# Reading the interface between a nanobody and a DUF2202 domain-containing protein

The nanobody covers a mostly helical surface of a DUF2202 domain-containing protein, where hydrophobic side chains lie among charged and polar ones. All structures and binding effects described here are computed, not measured.

Target sequence: MSESEIEALSLALDDEYKAWSVYDQVIADFGAVRPFTSIQQAEEKHIAALVTLFDRYGLSVPVNEWPGNVPSFDSLAEACEAGVQAEIENAALYDQLLGMADNRDVIQVFTSLQQASLTKHLPAFERCTR

Starting nanobody: EVQLLESGGGLVQPGGSLRLSCAASGRTLVITTQAWFRQAPGKERELVSEISLLGKTKYADSVKGRFTISRDNSKNTLYLQMNSLKPEDTAVYYCNADVAGLLLFSSYWGQGTLVTVSS

Backbone model:
Amino acid sequence: MSESEIEALSLALDDEYKAWSVYDQVIADFGAVRPFTSIQQAEEKHIAALVTLFDRYGLSVPVNEWPGNVPSFDSLAEACEAGVQAEIENAALYDQLLGMADNRDVIQVFTSLQQASLTKHLPAFERCTR
Amino acid sequence: EVQLLESGGGLVQPGGSLRLSCAASGRTLVITTQAWFRQAPGKERELVSEISLLGKTKYADSVKGRFTISRDNSKNTLYLQMNSLKPEDTAVYYCNADVAGLLLFSSYWGQGTLVTVSS
């Protein structure tokens, strides 16, 4: 696996860690409210898929350093808007990372995670901004 | 394949404590959500507690404050500390683990360990 592809895996995992941690902070502050609870569970699955790639290629899995280092929000409305922005940025990141991927299994995971952000998470957060 | 083996069940008086263990073995796969379920005679299996890949815990209302889920990833072992046990906690306790592939998940179950709370 090339150094470029290893960097792409690390950036993907870091972004999924960040999303999980931001949503965890929202749940801690406002309770177990949708869509944060269901999307956080989906982020766990995304993280598991990326960790599986790290394991497959004999790479050390970076630790999540985002807990305690993420913003908090004054209201659920602000949190929902942040969720929209985070999912847009996540999908845009995967466009860049797909240009760095060479292995079919990496491309498959990146594509699947990007589609989840665009087709499931983003619409869910958009609904909660109303 | 992942194999799960529970231990630590037994007979205990009301108000007592037990610690259940679940040792995972088999092929190296990414274990994600791990959980304890229980099934009392004549009842459906119910979730007792779970712990996510990143350590987020959840408890059934009936056990909250009395039971604590934890794990030791270096030993591939899941624990349930059960305090202030009541007769209604009597059940077979099952260990459950979700295992990730790339985009597929499988769920594995242990054989169960019996907990009896009786005076």

Residues are numbered sequentially along each chain, without an antibody numbering scheme. Every mutation is in the binder, and each design is built from, and compared with, the best design so far.

## L54M

True or false: L54M weakens predicted binding? False, it strengthens it, and this becomes the best design so far. In CDR2, leucine packs against target W20 and E44. Methionine also reaches target Y17, I47 and N64 and adds a backbone hydrogen bond to E44. Its flexible, unbranched chain probably fits this partly aromatic pocket better.

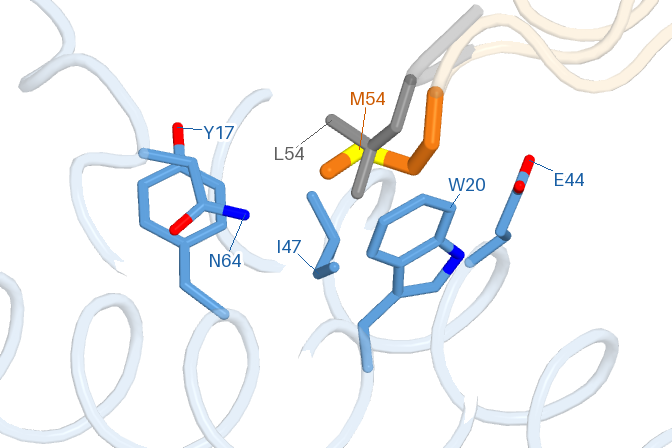
L54M beside target Y17, W20, E44, I47 and N64, with the old side chain gray, the new one orange and target residues blue. In every panel, a dashed line is a polar contact in that particular model; a bond that most other predictions lack is treated as absent in the text.

## S52I

Before S52I goes on the order sheet, does it hurt predicted binding? Yes, badly. This CDR2 serine hydrogen-bonds to target E44, and with isoleucine the binder cannot be placed reliably. Losing the hydroxyl beside a carboxylate is a likely cause.

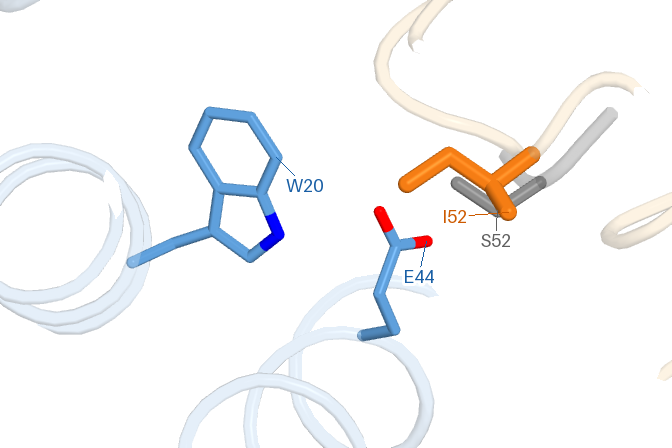
S52I with target W20 and E44.

## T28I

Will T28I let the binder engage the target more strongly? No, it is predicted to bind less strongly. Neither residue keeps a steady target contact from this CDR1 position, so the contacts do not explain the loss.

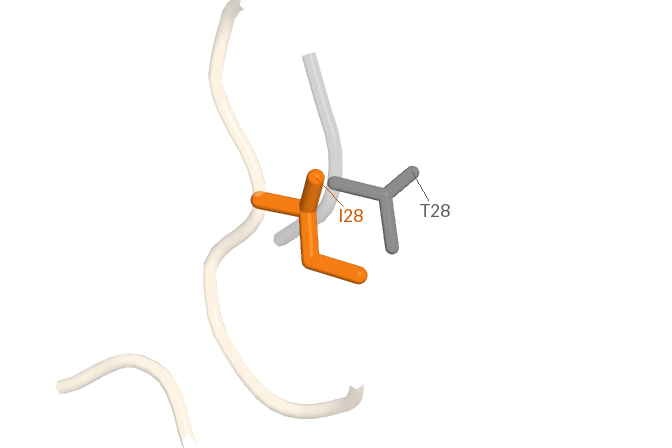
T28I, with no target residue near enough to draw.

## L53G

True or false: L53G makes a weaker binder? True, it is modelled as far weaker. Binder L53, in CDR2, packs against target A48 and hydrogen-bonds through its backbone to target E44. Glycine yields no dependable pose, perhaps because it both removes the packing and loosens that backbone.

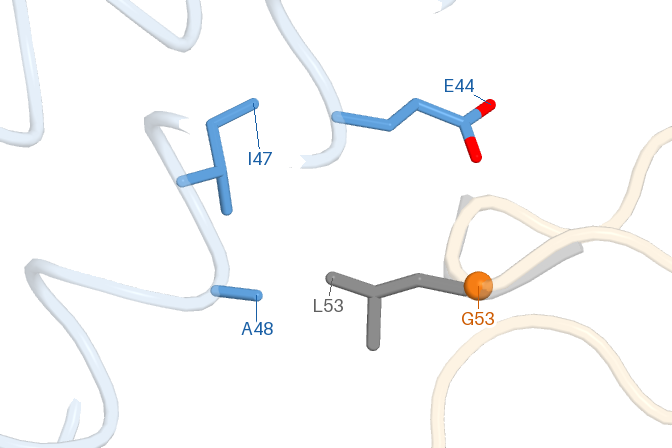
L53G with target E44, I47 and A48.

## M54I

Does M54I hurt predicted binding? Yes, severely. Methionine fills the pocket around target Y17, W20 and I47, whereas isoleucine leaves the binding mode uncertain. Both are hydrophobic, so shape seems to matter: isoleucine is shorter and branches next to the backbone.

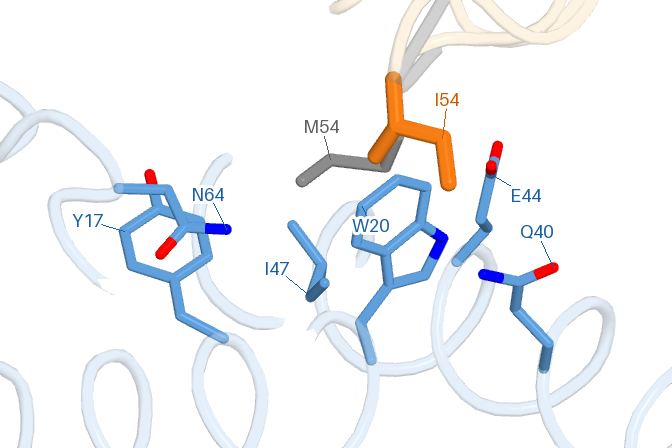
M54I laid onto the earlier design's pose, with target Y17, W20, Q40, E44, I47 and N64.

## L103F+F105K

Will L103F+F105K tighten the binder's hold? No, the predicted hold is much weaker. In CDR3, binder L103 lies against target Q108 and S112, and binder F105 against target K45. The mutant has no trustworthy pose. Lysine may be repelled by target K45, but either mutation could be responsible.

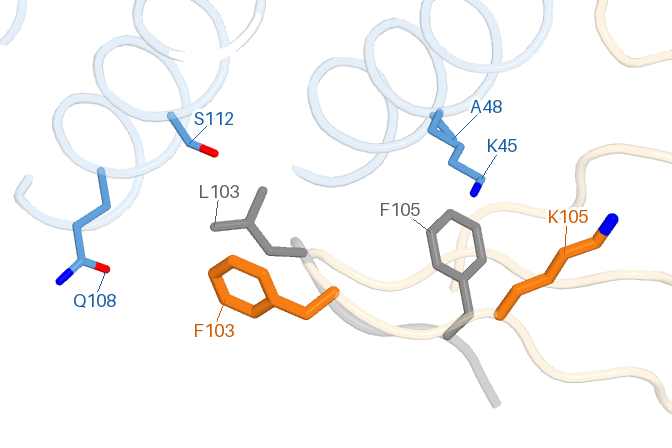
L103F+F105K with target K45, A48, Q108 and S112.

## R27K+L53V

True or false: R27K+L53V lowers predicted affinity? True, sharply, and no clear pose emerges. Binder R27, in CDR1, has no steady target contact to lose, while binder L53 touches target E44 and A48. Valine may be too short, although the pairing prevents a firm attribution.

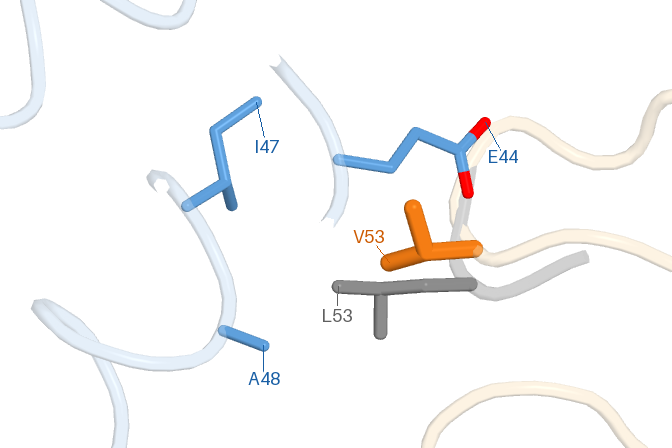
L53V laid onto the earlier design's pose, with target E44, I47 and A48.

## L53A+L102Q

Before L53A+L102Q is ordered, should we expect binding to suffer? Yes, the predicted loss is large, and the binder's placement becomes doubtful. Alanine trims the leucine that meets target A48. Glutamine puts a polar amide where CDR3's L102 packs against target T52, L53, R56 and V109. Either change could cost hydrophobic packing.

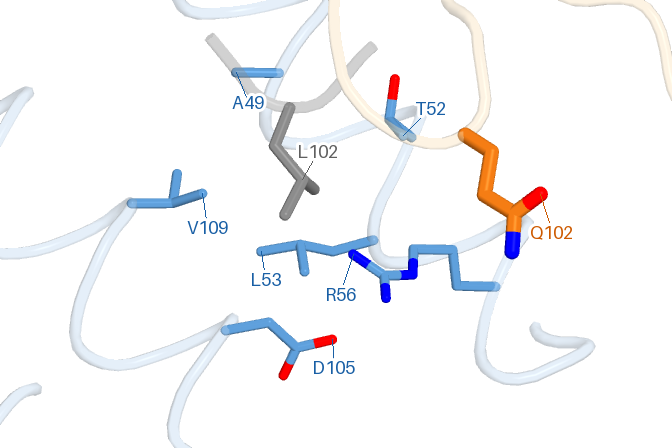
L102Q laid onto the earlier design's pose, with target A49, T52, L53, R56, D105 and V109.

## R27K+L103F

Will R27K+L103F strengthen binding? No, it is predicted to weaken greatly. Binder position 27 still makes no steady contact. Phenylalanine keeps the leucine's contacts with target Q108 and S112 and adds V109, so the contacts do not account for the drop, and neither mutation is tested alone.

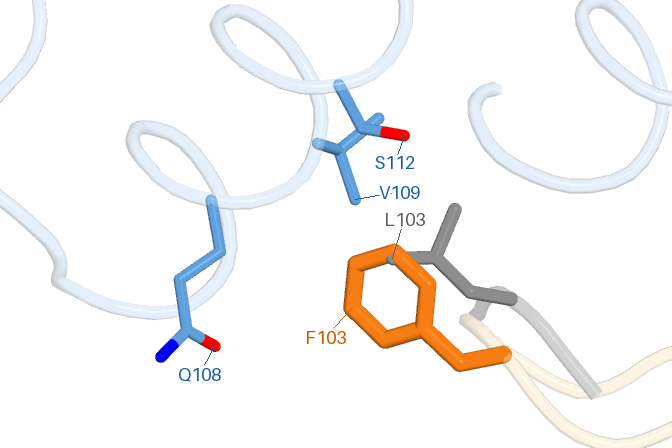
L103F with target Q108, V109 and S112.

## D98E+S106T

True or false: D98E+S106T weakens predicted binding? False, it improves it, giving a new best design so far. Neither original CDR3 residue steadily touches the target. Glutamate, one carbon longer than aspartate, forms a salt bridge with target K45, and binder L103 gains contact with target V109. Binder T106 makes no steady contact. The salt bridge is a plausible explanation, though the mutations carry forward together without separate tests.

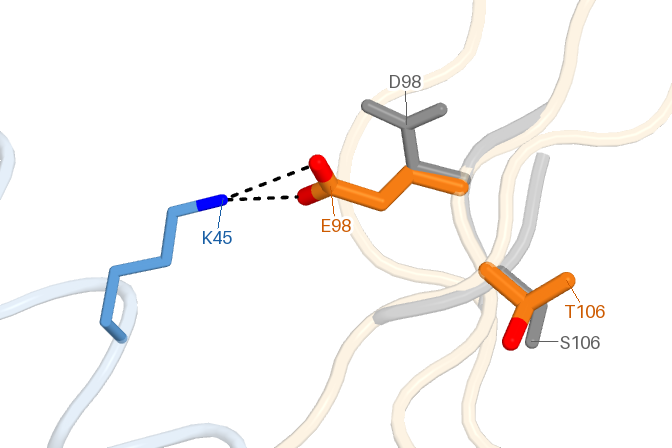
D98E+S106T with target K45.

## G55D

Does G55D hurt predicted binding? No, it is essentially neutral. Neither residue at this CDR2 position steadily contacts the target. Neighboring binder M54 loses its backbone hydrogen bond to target E44, at little apparent cost. Glycine stays.

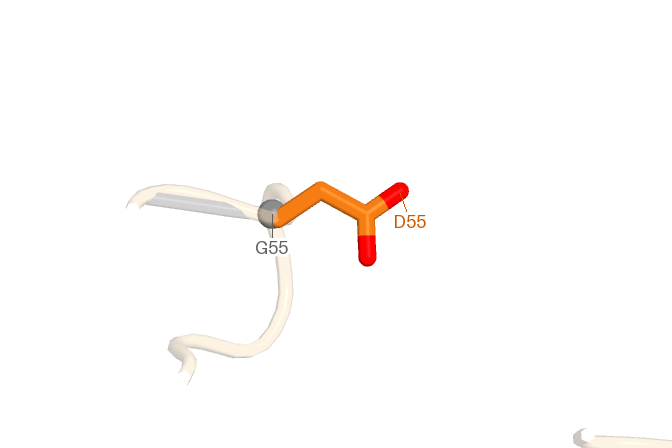
G55D, with no target residue close enough to show.

## S52T+G101D

Will S52T+G101D let the binder engage more strongly? Yes, in the prediction, and both mutations join the best design so far. Threonine preserves the serine's hydrogen bond to target E44. In CDR3, aspartate replaces a glycine without steady contacts and forms a salt bridge with target R56.

Nearby, binder L102 trades packing against target T52 for a backbone hydrogen bond to it, and binder L103 gains target A49 while losing Q108 and V109. The new charge pair may drive the gain, but threonine's share is unknown.

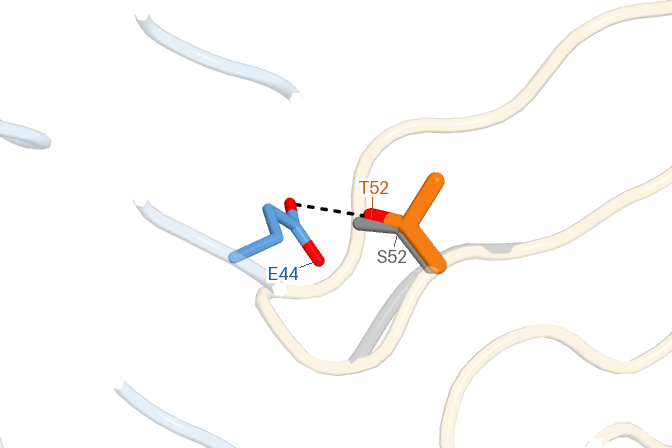
S52T with target E44.

## L103T+F105Y

True or false: L103T+F105Y makes a weaker binder? False; predicted binding barely shifts, and the pair is not kept. Where leucine packs against target A49, threonine only grazes A49, Q108, V109, S112 and L113. Tyrosine keeps phenylalanine's packing on target K45 and hydrogen-bonds to its backbone, but loses target A48. Gains and losses may cancel.

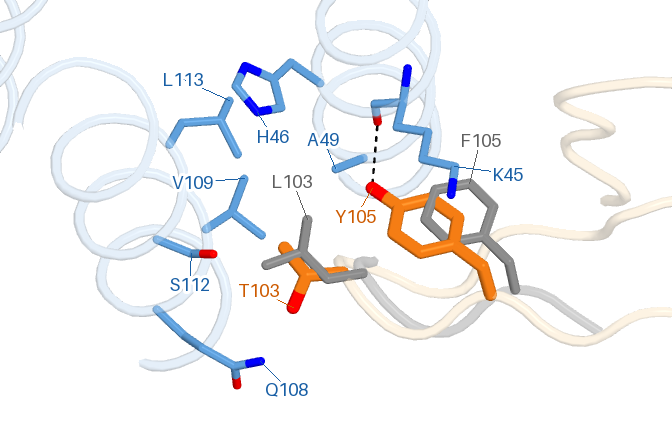
L103T+F105Y with target K45, H46, A49, Q108, V109, S112 and L113.

## M54W+F105Y

Before M54W+F105Y goes on order, is it expected to hurt binding? Yes, heavily. Tryptophan touches target W20, E44 and I47 but misses Y17 and N64. Binder residues 52, 53 and 54 all lose their hydrogen bonds to target E44, and binder L53 leaves target I47. Tyrosine makes the same contacts as in the preceding, neutral design, which suggests that the bulky tryptophan displaces CDR2.

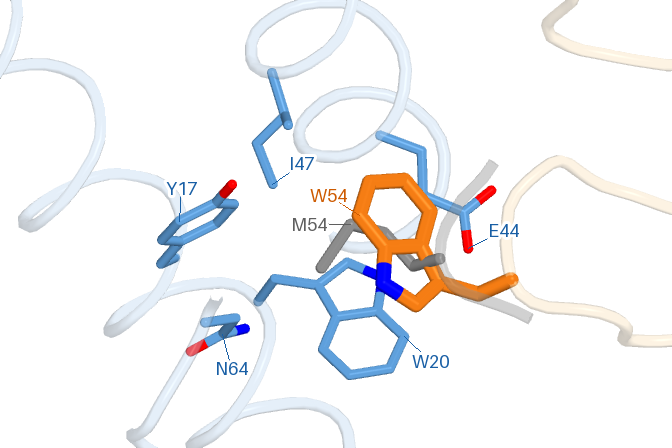
M54W with target Y17, W20, E44, I47 and N64.

## A100T+D101S

Will A100T+D101S improve engagement? No, computed binding falls steeply. In CDR3, alanine just brushes target A48 and T52, while threonine packs against A48. Serine, however, gives up the salt bridge and scarcely reaches target T52 and R56. Binder L102 loses its hydrogen bond to target T52, and binder L103 leaves target A49. The missing charge is a likely factor, though threonine may contribute.

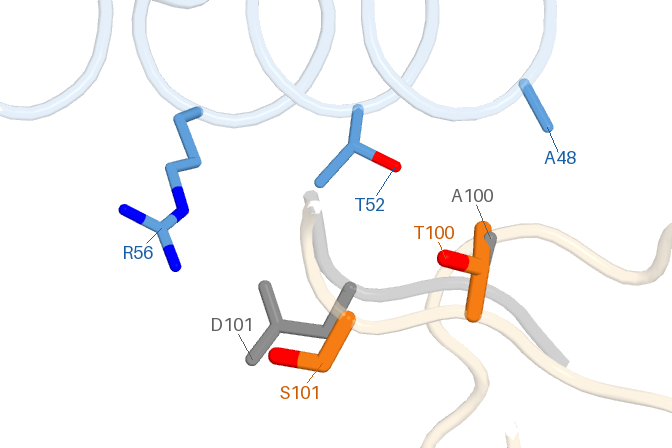
A100T+D101S with target A48, T52 and R56.

## M54K+A100W

True or false: M54K+A100W weakens predicted binding? True, drastically, and no convincing pose remains. Lysine brings a charge to methionine's pocket by target Y17, W20 and I47. Tryptophan may crowd target A48 and T52, which alanine only skims. Their effects cannot be separated.

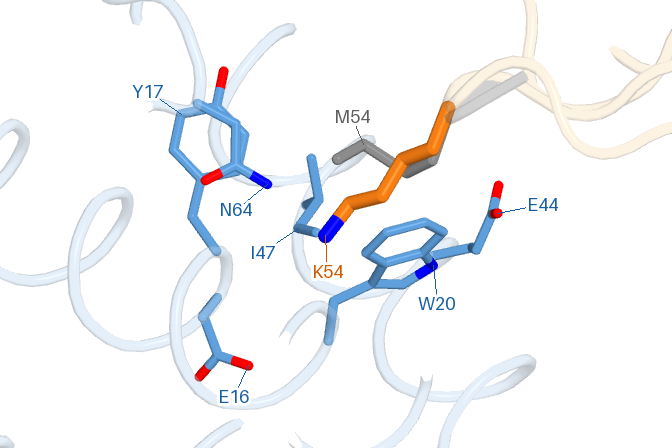
M54K laid onto the earlier design's pose, with target E16, Y17, W20, E44, I47 and N64.

## What this target wants from a binder

The best design overall carries S52T+L54M+D98E+G101D+S106T. It is predicted to bind far better than the starting nanobody, with a confidently modelled interface.

Final nanobody: EVQLLESGGGLVQPGGSLRLSCAASGRTLVITTQAWFRQAPGKERELVSEITLMGKTKYADSVKGRFTISRDNSKNTLYLQMNSLKPEDTAVYYCNAEVADLLLFTSYWGQGTLVTVSS

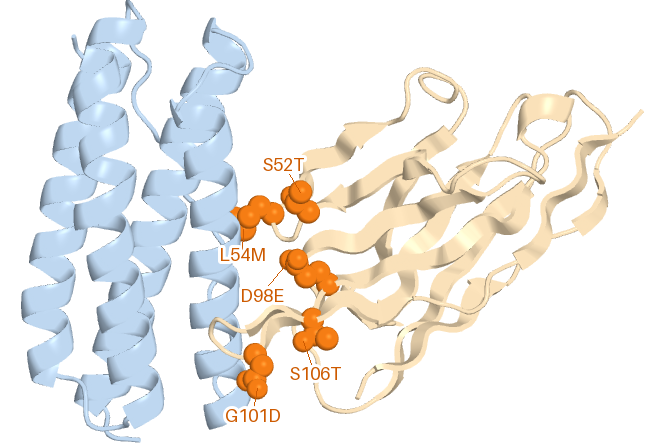
The final complex, with the target pale blue, the binder pale orange and side chains that differ from the start as orange spheres.

In CDR2, the predictions favor a small hydroxyl side chain at binder position 52 for target E44, leucine at 53 against target I47 and A48, and methionine at 54 in the pocket by target Y17 and W20. Binder K56, never varied, pairs with target D24 and hydrogen-bonds to Q40. In CDR1, binder V30, also untested, packs against target V51 and T52.

In CDR3, they favor aspartate at binder position 101 facing target R56, leucine at 102 against target L53 and V109, and an aromatic ring at 105 over target K45. Glutamate at binder position 98 arrives with an improvement, but its salt bridge to target K45 is not among the final model's steady contacts.

The predictions argue against isoleucine at binder positions 28, 52 or 54, and against shrinking binder L53. With less certainty, because they appear only in pairs, they also discourage lysine or tryptophan at binder position 54, enlarging 100, removing the charge at 101, glutamine at 102, phenylalanine at 103, and lysine at 27 or 105.